The target was a cupin type-2 domain-containing protein, and the sequence used may represent just one domain of it. The site on it combined loops with neighboring strands, presenting nonpolar side chains alongside acidic residues and an arginine. The binder was a nanobody (VHH). All structures and binding outcomes described here came from computational prediction, not from measurement.

Target sequence: MTDGTKNAQKGNDMSESAFDQTFPLGEPNDAYAQYFTGQSYNALLADGSVPVSNITFEPGCRNNWHIHHGTAGGGDQILLCTAGSGWYQADGEEAVSMEPGSAIRVPAGTKHWHGAKADSWFSHVAFITPGEGLRNEWLEPVSDDEYPTRQQNGQNA

Starting nanobody sequence: QVQLVESGGGLVQAGGSLKVSCAASGRTISSFNVAWFRQAPGKEREFVSGIRSDGSTEYADSVKGRFTISRDNTKNTVSLQMDSLKPEDTAVYYCAAAFIFFWDITYPDQLPYWGQGTQVTVSS

Folding the sequences together gives this model.
């Protein structure tokens, strides 16, 4: 029965048909689901001393506030938006729109969050700079009151 | 959805050897960064050894030269060969894992998947 060729992913191809992007969607991010509002996905693109992943967020999906730690040059996160539209926000700053081609360096020690806009899927490539003491500190969810619902806070070329 | 099950614990005399294994189900162990931790009564859980998905390994100083971590993709297991055992190695040994992992595997709070533990007792 060859009509099952479309059933391998989740019983149907909803995710593939809903969001076209260059890198693989990967698997549902179940291991960290308690630290996300909404559904995200993680695909390992390159392994090694600096693992590189593609992270995809469904509309409205975002991670909790969190802090990446590291010393000796480690713990910075590089985010490269490749598809869709999302938000990045450091604590105490206005949210910044991320569009394909946006690149953000999140310095180690920065309380921040990122995720999709309310009406868009969002994907970014991510990696953490190597160093010592690399760890992630998950904090509170980003509340609906904090989450931008429709407006970019600024222009960014 | 990953389950980790440790096996191979037991009682052994000081100077002896024991092999503990961690079997994964639900996903292929080769995609995981896997670490062994141990916890003696009244002590904090401490890092013993780890093997990353790229095959690189790491050992706590207290076990270097005596313990060897390895992965067997055909059996979907990670094993810890423990030689020259000492009474201070007595503990419950836990395997823990993360799929796609940026963080230092020596921090137990960074690993989302854990087995139930297997007791290793080294008699003097």
């Amino acid at each position: 029965m060859t009509d099952g060729t479309k059933n391998a992913q989740k019983g149907n191809d909803m995710s593939e048909s809903a969001f076209d992007q260059t890198f693989p969607l990967g698997e549902p991010n179940d291991a960290y689901a308690q630290y996300f509002t909404g559904q995200s996905y993680n695909a390992l693109l390159a392994d090694g001393s600096v693992p590189v992943s593609n992270i995809t967020f469904e509309p409205g999906c975002r991670n909790n506030w969190h802090i990446h730690h590291g010393t000796a040059g480690g713990g910075d996160q590089i985010l490269l938006c490749t598809a869709g539209s999302g938000w990045y926000q450091a604590d105490g700053e206005e949210a910044v729109s991320m569009e394909p081609g946006s690149a953000i360096r999140v310095p180690a020690g920065t309380k921040h969050w990122h995720g999709a806009k309310a009406d868009s899927w969002f994907s970014h490539v991510a990696f953490i700079t190597p160093g010592e003491g690399l760890r992630n500190e998950w904090l509170e969810p980003v509340s609906d009151d904090e989450y931008p619902t429709r407006q970019q806070n600024g222009q960014n070329a | 959805q990953v389950q980790l099950v440790e096996s191979g614990g037991g009682l052994v005399q000081a100077g002896g050897s024991l092999k503990v294994s961690c079997a994964a189900s639900g996903r292929t162990i080769s995609s995981f960064n896997v670490a062994w931790f141990r916890q003696a009564p009244g002590k904090e859980r401490e890092f013993v050894s780890g093997i990353r998905s790229d095959g690189s390994t790491e050992y706590a100083d207290s076990v270097k030269g005596r313990f060897t971590i390895s992965r067997d993709n055909t059996k979907n297991t990670v094993s810890l060969q423990m030689d020259s055992l000492k009474p201070e190695d007595t503990a419950v040994y836990y395997c823990a894992a993360a799929f796609i992992f940026f963080w230092d595997i020596t921090y137990p709070d960074q690993l989302p998947y854990w087995g139930q533990g297997t007791q290793v007792t080294v008699s003097s």

Residues are numbered sequentially along each chain, not by an antibody scheme. Mutations always refer to the binder, and each design was made from and compared with the reference, the best design up to that point.

In the starting model, CDR3 supplied most of the interface, lying against target residues that included A31, Y32, P51, I128 and the stretch from G133 to N136. CDR1 reached target E27, and CDR2 reached target D47.

## Design 1

R27A/Q110D/Y113F, spanning CDR1 and CDR3, gave a far poorer predicted binder. In the reference, binder R27 formed a salt bridge with target E27, Q110 lay against target R135 and N136 and hydrogen-bonded to the N136 backbone, and Y113 rested on target A31. Alanine removed the charge, aspartate lacked glutamine's reach and donor group, and phenylalanine dropped a hydroxyl. The variant could not be placed reliably, and any of these changes may have been responsible.

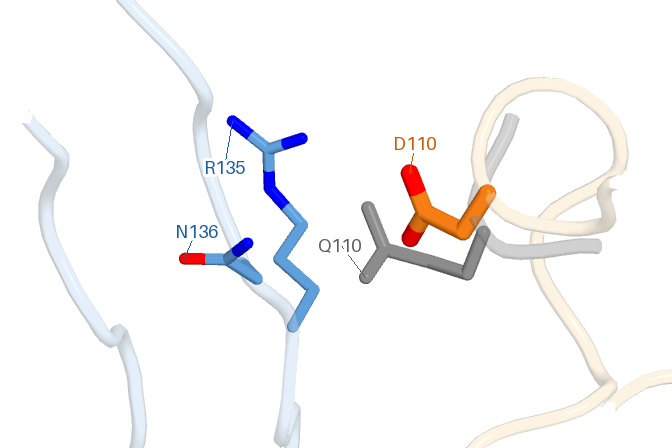
Q110D beside target R135 and N136, overlaid on the reference pose, with the old side chain in gray, the new one in orange and target residues in blue. Throughout, dashed lines are the polar contacts of just the one model drawn; some don't hold up in repeat predictions, and the text doesn't count them.

## Design 2

The CDR3 pair F102M/W103L was computed to be strongly unfavorable. Binder F102 had packed against target P51, F127 and I128, while W103 spread over H68, I128, L134, R135 and N136. Both replacements were hydrophobic, but giving up adjacent aromatic rings plausibly left this surface poorly filled. No dependable pose emerged to show new contacts.

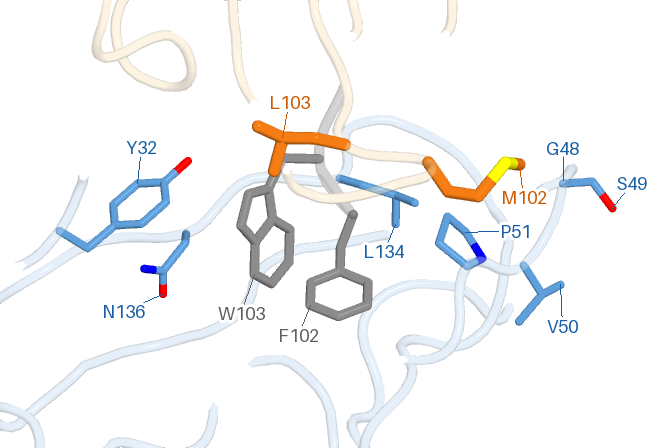
F102M/W103L superimposed on the reference pose, near target Y32, G48 to P51, L134 and N136.

## Design 3

With S53N in CDR2 and F101W/W103Y in CDR3, the nanobody was predicted to bind much more weakly. Binder S53 had hydrogen-bonded to target D47, and F101 had only grazed target Y32 and P51. The mutations enlarged both while shrinking the broadly packed W103. Crowding or lost packing could each have mattered, but the pose was too uncertain to tell.

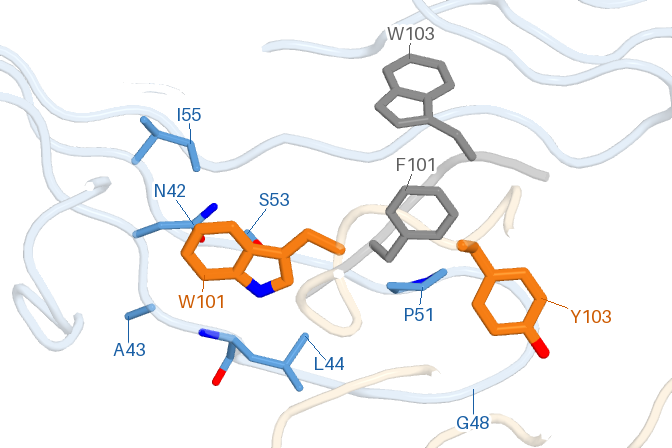
W103Y and F101W overlaid on the reference pose, with target residues including N42, L44, G48 and P51.

## Design 4

F102M alone made a poorer predicted binder. The flexible methionine kept contact with target P51 and I128, lost F127, and reached S49, V50, P130 and L134. Touching more residues was therefore no guarantee of improvement. In this version of CDR3, the rigid ring may have fitted more snugly.

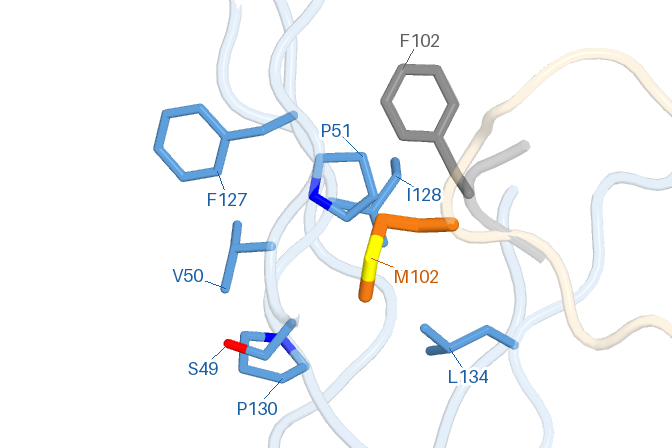
F102M among target S49, V50, P51, F127, I128, P130 and L134.

## Design 5

S53G/W103L was computed to be unfavorable. Glycine in CDR2 had no hydroxyl to offer target D47 and made no consistent contact. In CDR3, leucine only brushed target L134, where tryptophan had covered the surface from H68 to N136. Both positions lost interactions, so neither could be assigned the whole cost.

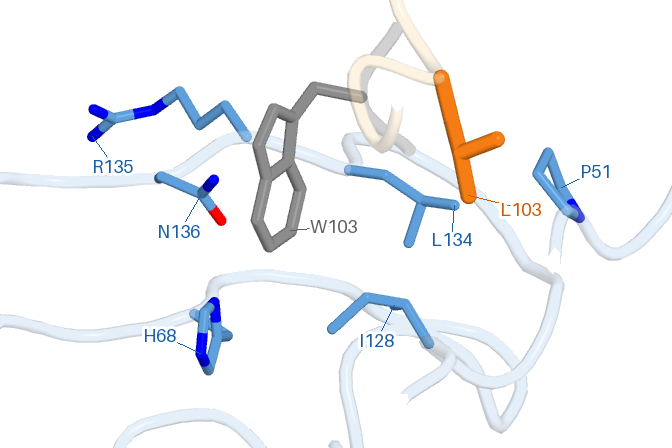
W103L with target P51, H68, I128, L134, R135 and N136.

## Design 6

Combining D54S in CDR2 with F102Q/D109W in CDR3 produced a far poorer predicted binder. Binder D54 had been only marginally in touch with target D47 and G48. The other mutations put a polar amide where F102 had met a nonpolar patch and removed the salt bridge from binder D109 to target R135. Either was a plausible liability, though the uncertain pose left the cause open.

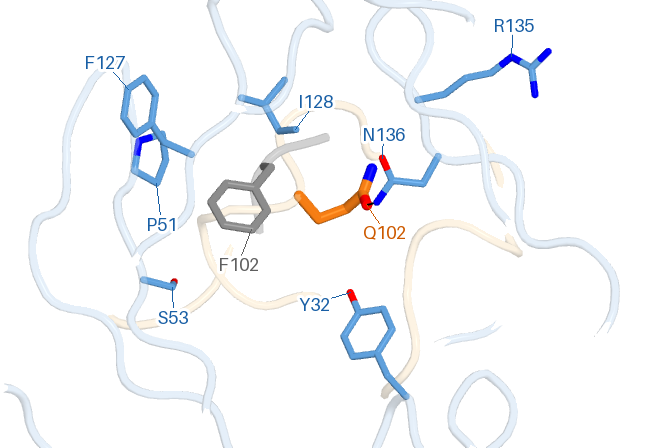
F102Q with target residues including P51, F127, I128 and R135.

## Design 7

I100P/F102M/W103L, all in CDR3, gave a better predicted binder and became the reference. Whereas binder I100 had packed on target N42, proline lay against L44 and P51. Binder M102 gave up the F127 contact and settled among target V50, P51, I128, P130 and L134, and L103 retained only R135 from the tryptophan's broad footprint.

This design differed from design 2 solely by I100P, so the proline turned a strongly unfavorable pair into part of a favorable combination. Its ring restricts the backbone and may have shaped the loop to suit the new side chains, besides adding nonpolar packing. I100P was not tested by itself.

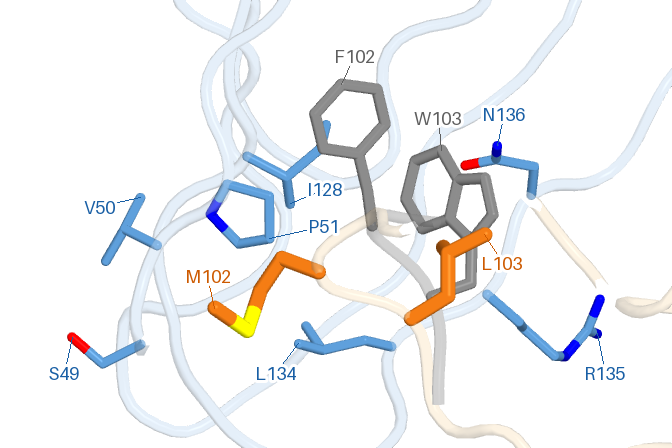
F102M/W103L near target S49, V50, P51, I128, L134, R135 and N136.

## Design 8

Adding A98I/L111Y in CDR3 was computed to be favorable, and both mutations were carried forward. Binder position 98 only skimmed target Y32 before and after, position 111 had no consistent target contact in either form, and binder P112 lost its packing on Y32. These contacts did not explain the gain. The larger side chains may have supported the loop from within the nanobody.

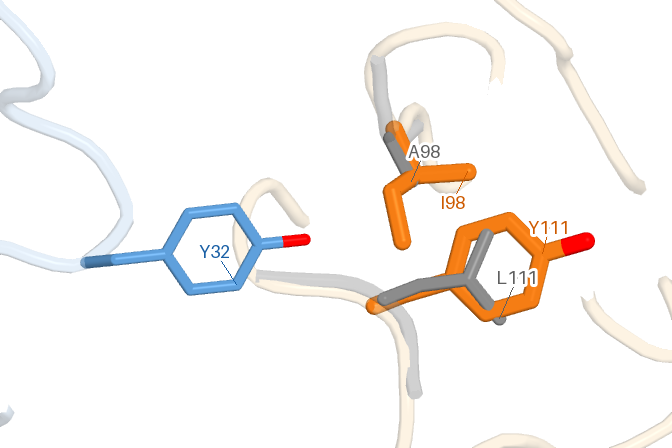
A98I/L111Y shown with target Y32.

## Design 9

Y107R in CDR3 was predicted to bind far more weakly. The tyrosine had lain along target G133, L134 and R135. Arginine kept only the R135 contact and brought its own positive charge close to that residue. Repulsion and the loss of the ring's packing were the likely causes.

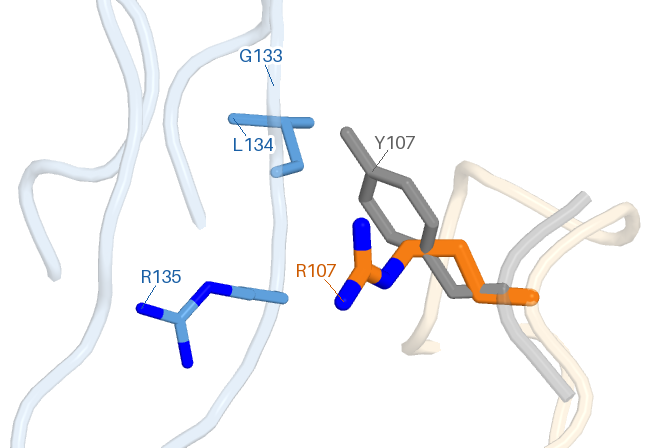
Y107R beside target G133, L134 and R135.

## Design 10

The CDR3 mutation F99P was predicted to bind more tightly, making this design the new reference. The phenylalanine had made only glancing contact with target N42, whereas proline packed against target A31. A bulky side chain that did little at the interface thus gave way to a compact one, and consecutive prolines at 99 and 100 may have stiffened the loop in a useful shape.

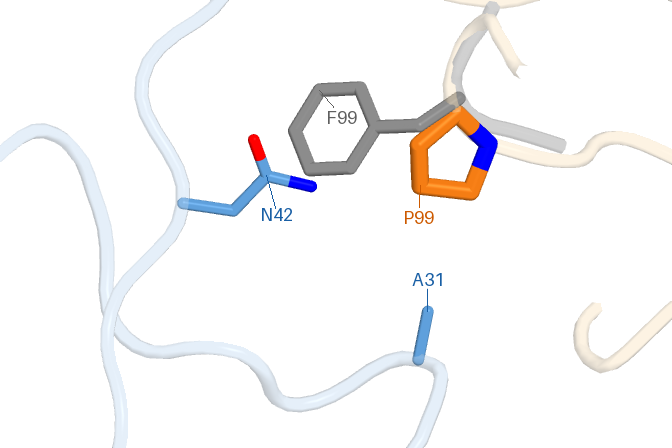
F99P with target A31 and N42.

## Design 11

M102V was computed to be highly unfavorable. Valine lost all of methionine's packing on target V50, P51, I128, P130 and L134 and merely grazed Y32. The pose shifted, breaking contacts from binder Q1, S53 and D54 to target D30, D47 and G48, respectively. New packing by binder P99, F101 and L103 did not compensate. A short, branched side chain probably could not reach into the patch that held this part of CDR3.

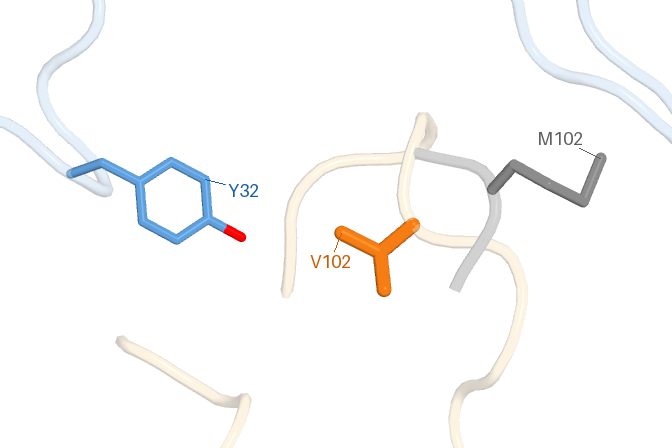
M102V and target Y32, with the reference binder superimposed on the new pose.

## Design 12

D54H in CDR2 left predicted binding essentially unchanged, and the reference was kept. Histidine preserved the aspartate's packing on target G48 and added a hydrogen bond to its backbone. That bond brought no clear benefit, perhaps because it only replaced one with water.

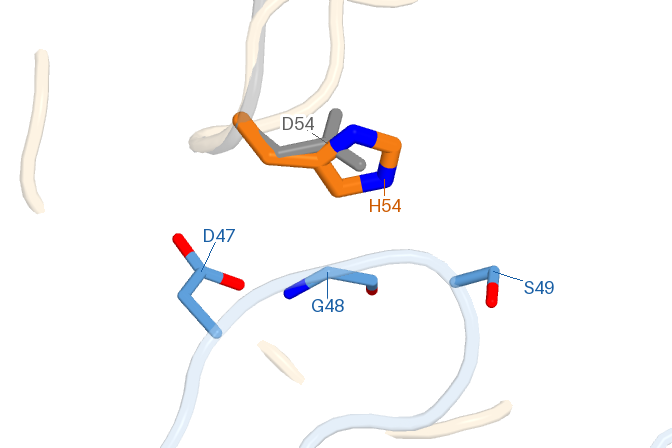
D54H next to target D47, G48 and S49.

## Design 13

D104L in CDR3 yielded a much poorer predicted binder. Leucine packed on target L134 and R135, but the main-chain hydrogen bond between binder 104 and target L134 disappeared. Despite new contacts elsewhere, binder P100 lost target P51, and M102 lost V50 and P130. Since leucine has the same backbone groups, the aspartate side chain probably acted indirectly, favoring the loop shape that allowed this bond.

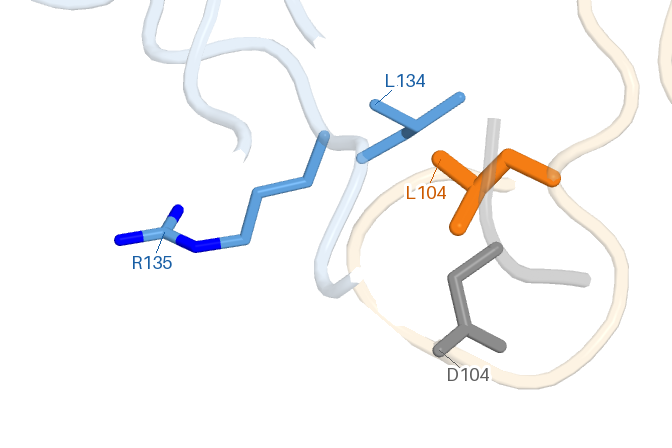
D104L against target L134 and R135.

## Design 14

The CDR3 combination L103Y/Y113T was predicted to bind more weakly. Binder Y103 hydrogen-bonded to target H68 and extended leucine's R135 contact to L134 and N136. Binder T113, however, scarcely reached target A31, where tyrosine had both packed and hydrogen-bonded to the backbone. Binder P100 also lost target P51, while D109 gained a salt bridge to R135 and P99 and P112 gained Y32. The losses may have outweighed the gains, but the mutations were not separated.

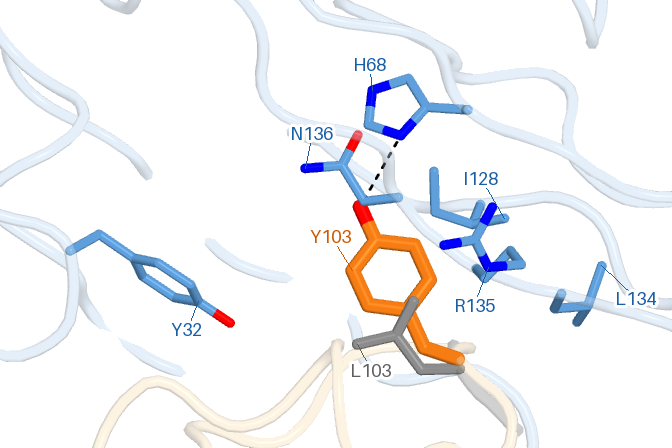
L103Y with target Y32, H68, I128, L134, R135 and N136.

## Design 15

L103K in CDR3 was computed to be very unfavorable. Leucine had packed on target R135, but lysine instead formed a salt bridge with target D47 and touched P51. The pose moved, and binder Q1, S53 and D54 lost their contacts despite gains in CDR3. The positive charge was plausibly pushed from R135 and drawn toward D47, at the expense of the wider interface.

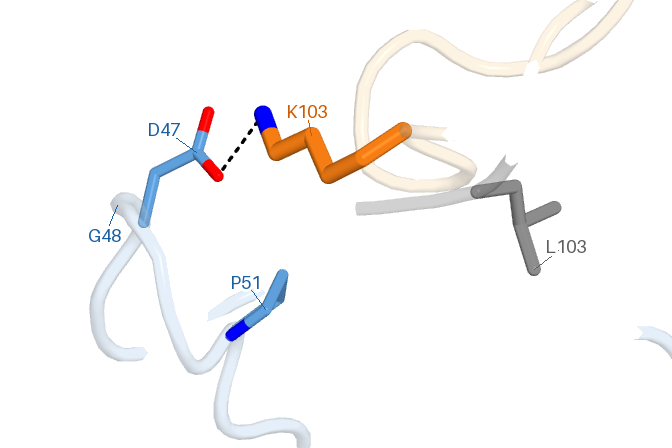
L103K near target D47, G48 and P51, with the reference binder overlaid on the new pose.

## Design 16

P99V in CDR3 made a poorer predicted binder. Valine lost proline's packing on target A31 and only brushed Y32 and N42. Because the two are similar in size, and phenylalanine had also done less well here, the ring's shape and backbone constraint probably mattered more than bulk.

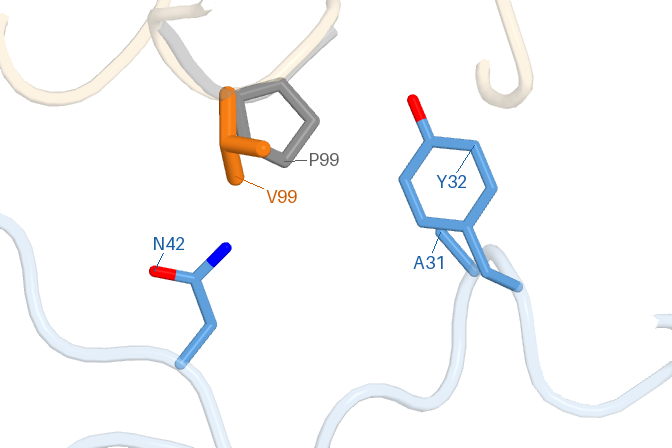
P99V with target A31, Y32 and N42.

## The best design

Design 10 was the best overall, a far better predicted binder than the start, with a confidently modelled interface. It carried A98I/F99P/I100P/F102M/W103L/L111Y, all in CDR3.

Final nanobody sequence: QVQLVESGGGLVQAGGSLKVSCAASGRTISSFNVAWFRQAPGKEREFVSGIRSDGSTEYADSVKGRFTISRDNTKNTVSLQMDSLKPEDTAVYYCAAIPPFMLDITYPDQYPYWGQGTQVTVSS

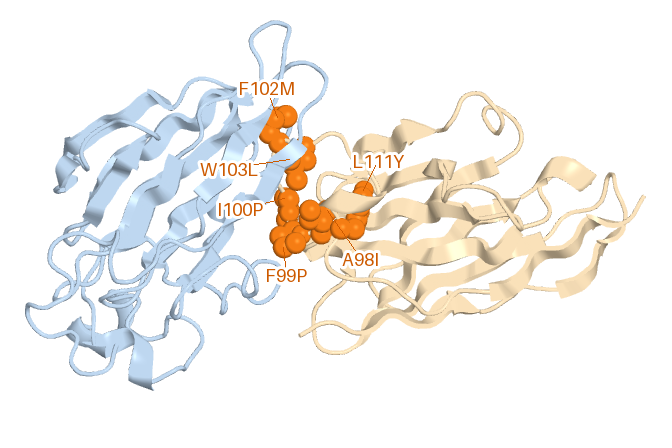
The whole final complex, with the target in pale blue, the binder in pale orange and side chains that differ from the start as orange spheres.

## What the target wants

The predictions favored a CDR3 with prolines at 99 and 100, packed against target A31 and against L44 and P51, respectively. With P100 present, they favored a long hydrophobic side chain at 102, such as methionine, for the patch around target V50, P51, I128, P130 and L134. Beside it, binder F101 covered target H68 and I128, and an uncharged L103 met R135. Binder D104 was preferred for the backbone pairing with target L134, and Y107 for packing along G133 to R135. I98 and Y111 helped as a pair, for unclear reasons.

The best model also kept hydrogen bonds from binder Q1, S53, Q110 and Y113 to target D30, D47, N136 and A31, respectively, though none was tested in isolation. Position 54 accepted either aspartate or histidine.

The predictions argued against positive charge at 103 or 107, valine at 99 or 102, leucine at 104, and replacing the aromatics at 102 and 103 without P100. Extra contacts did not help when the existing packing or pose was lost to make them.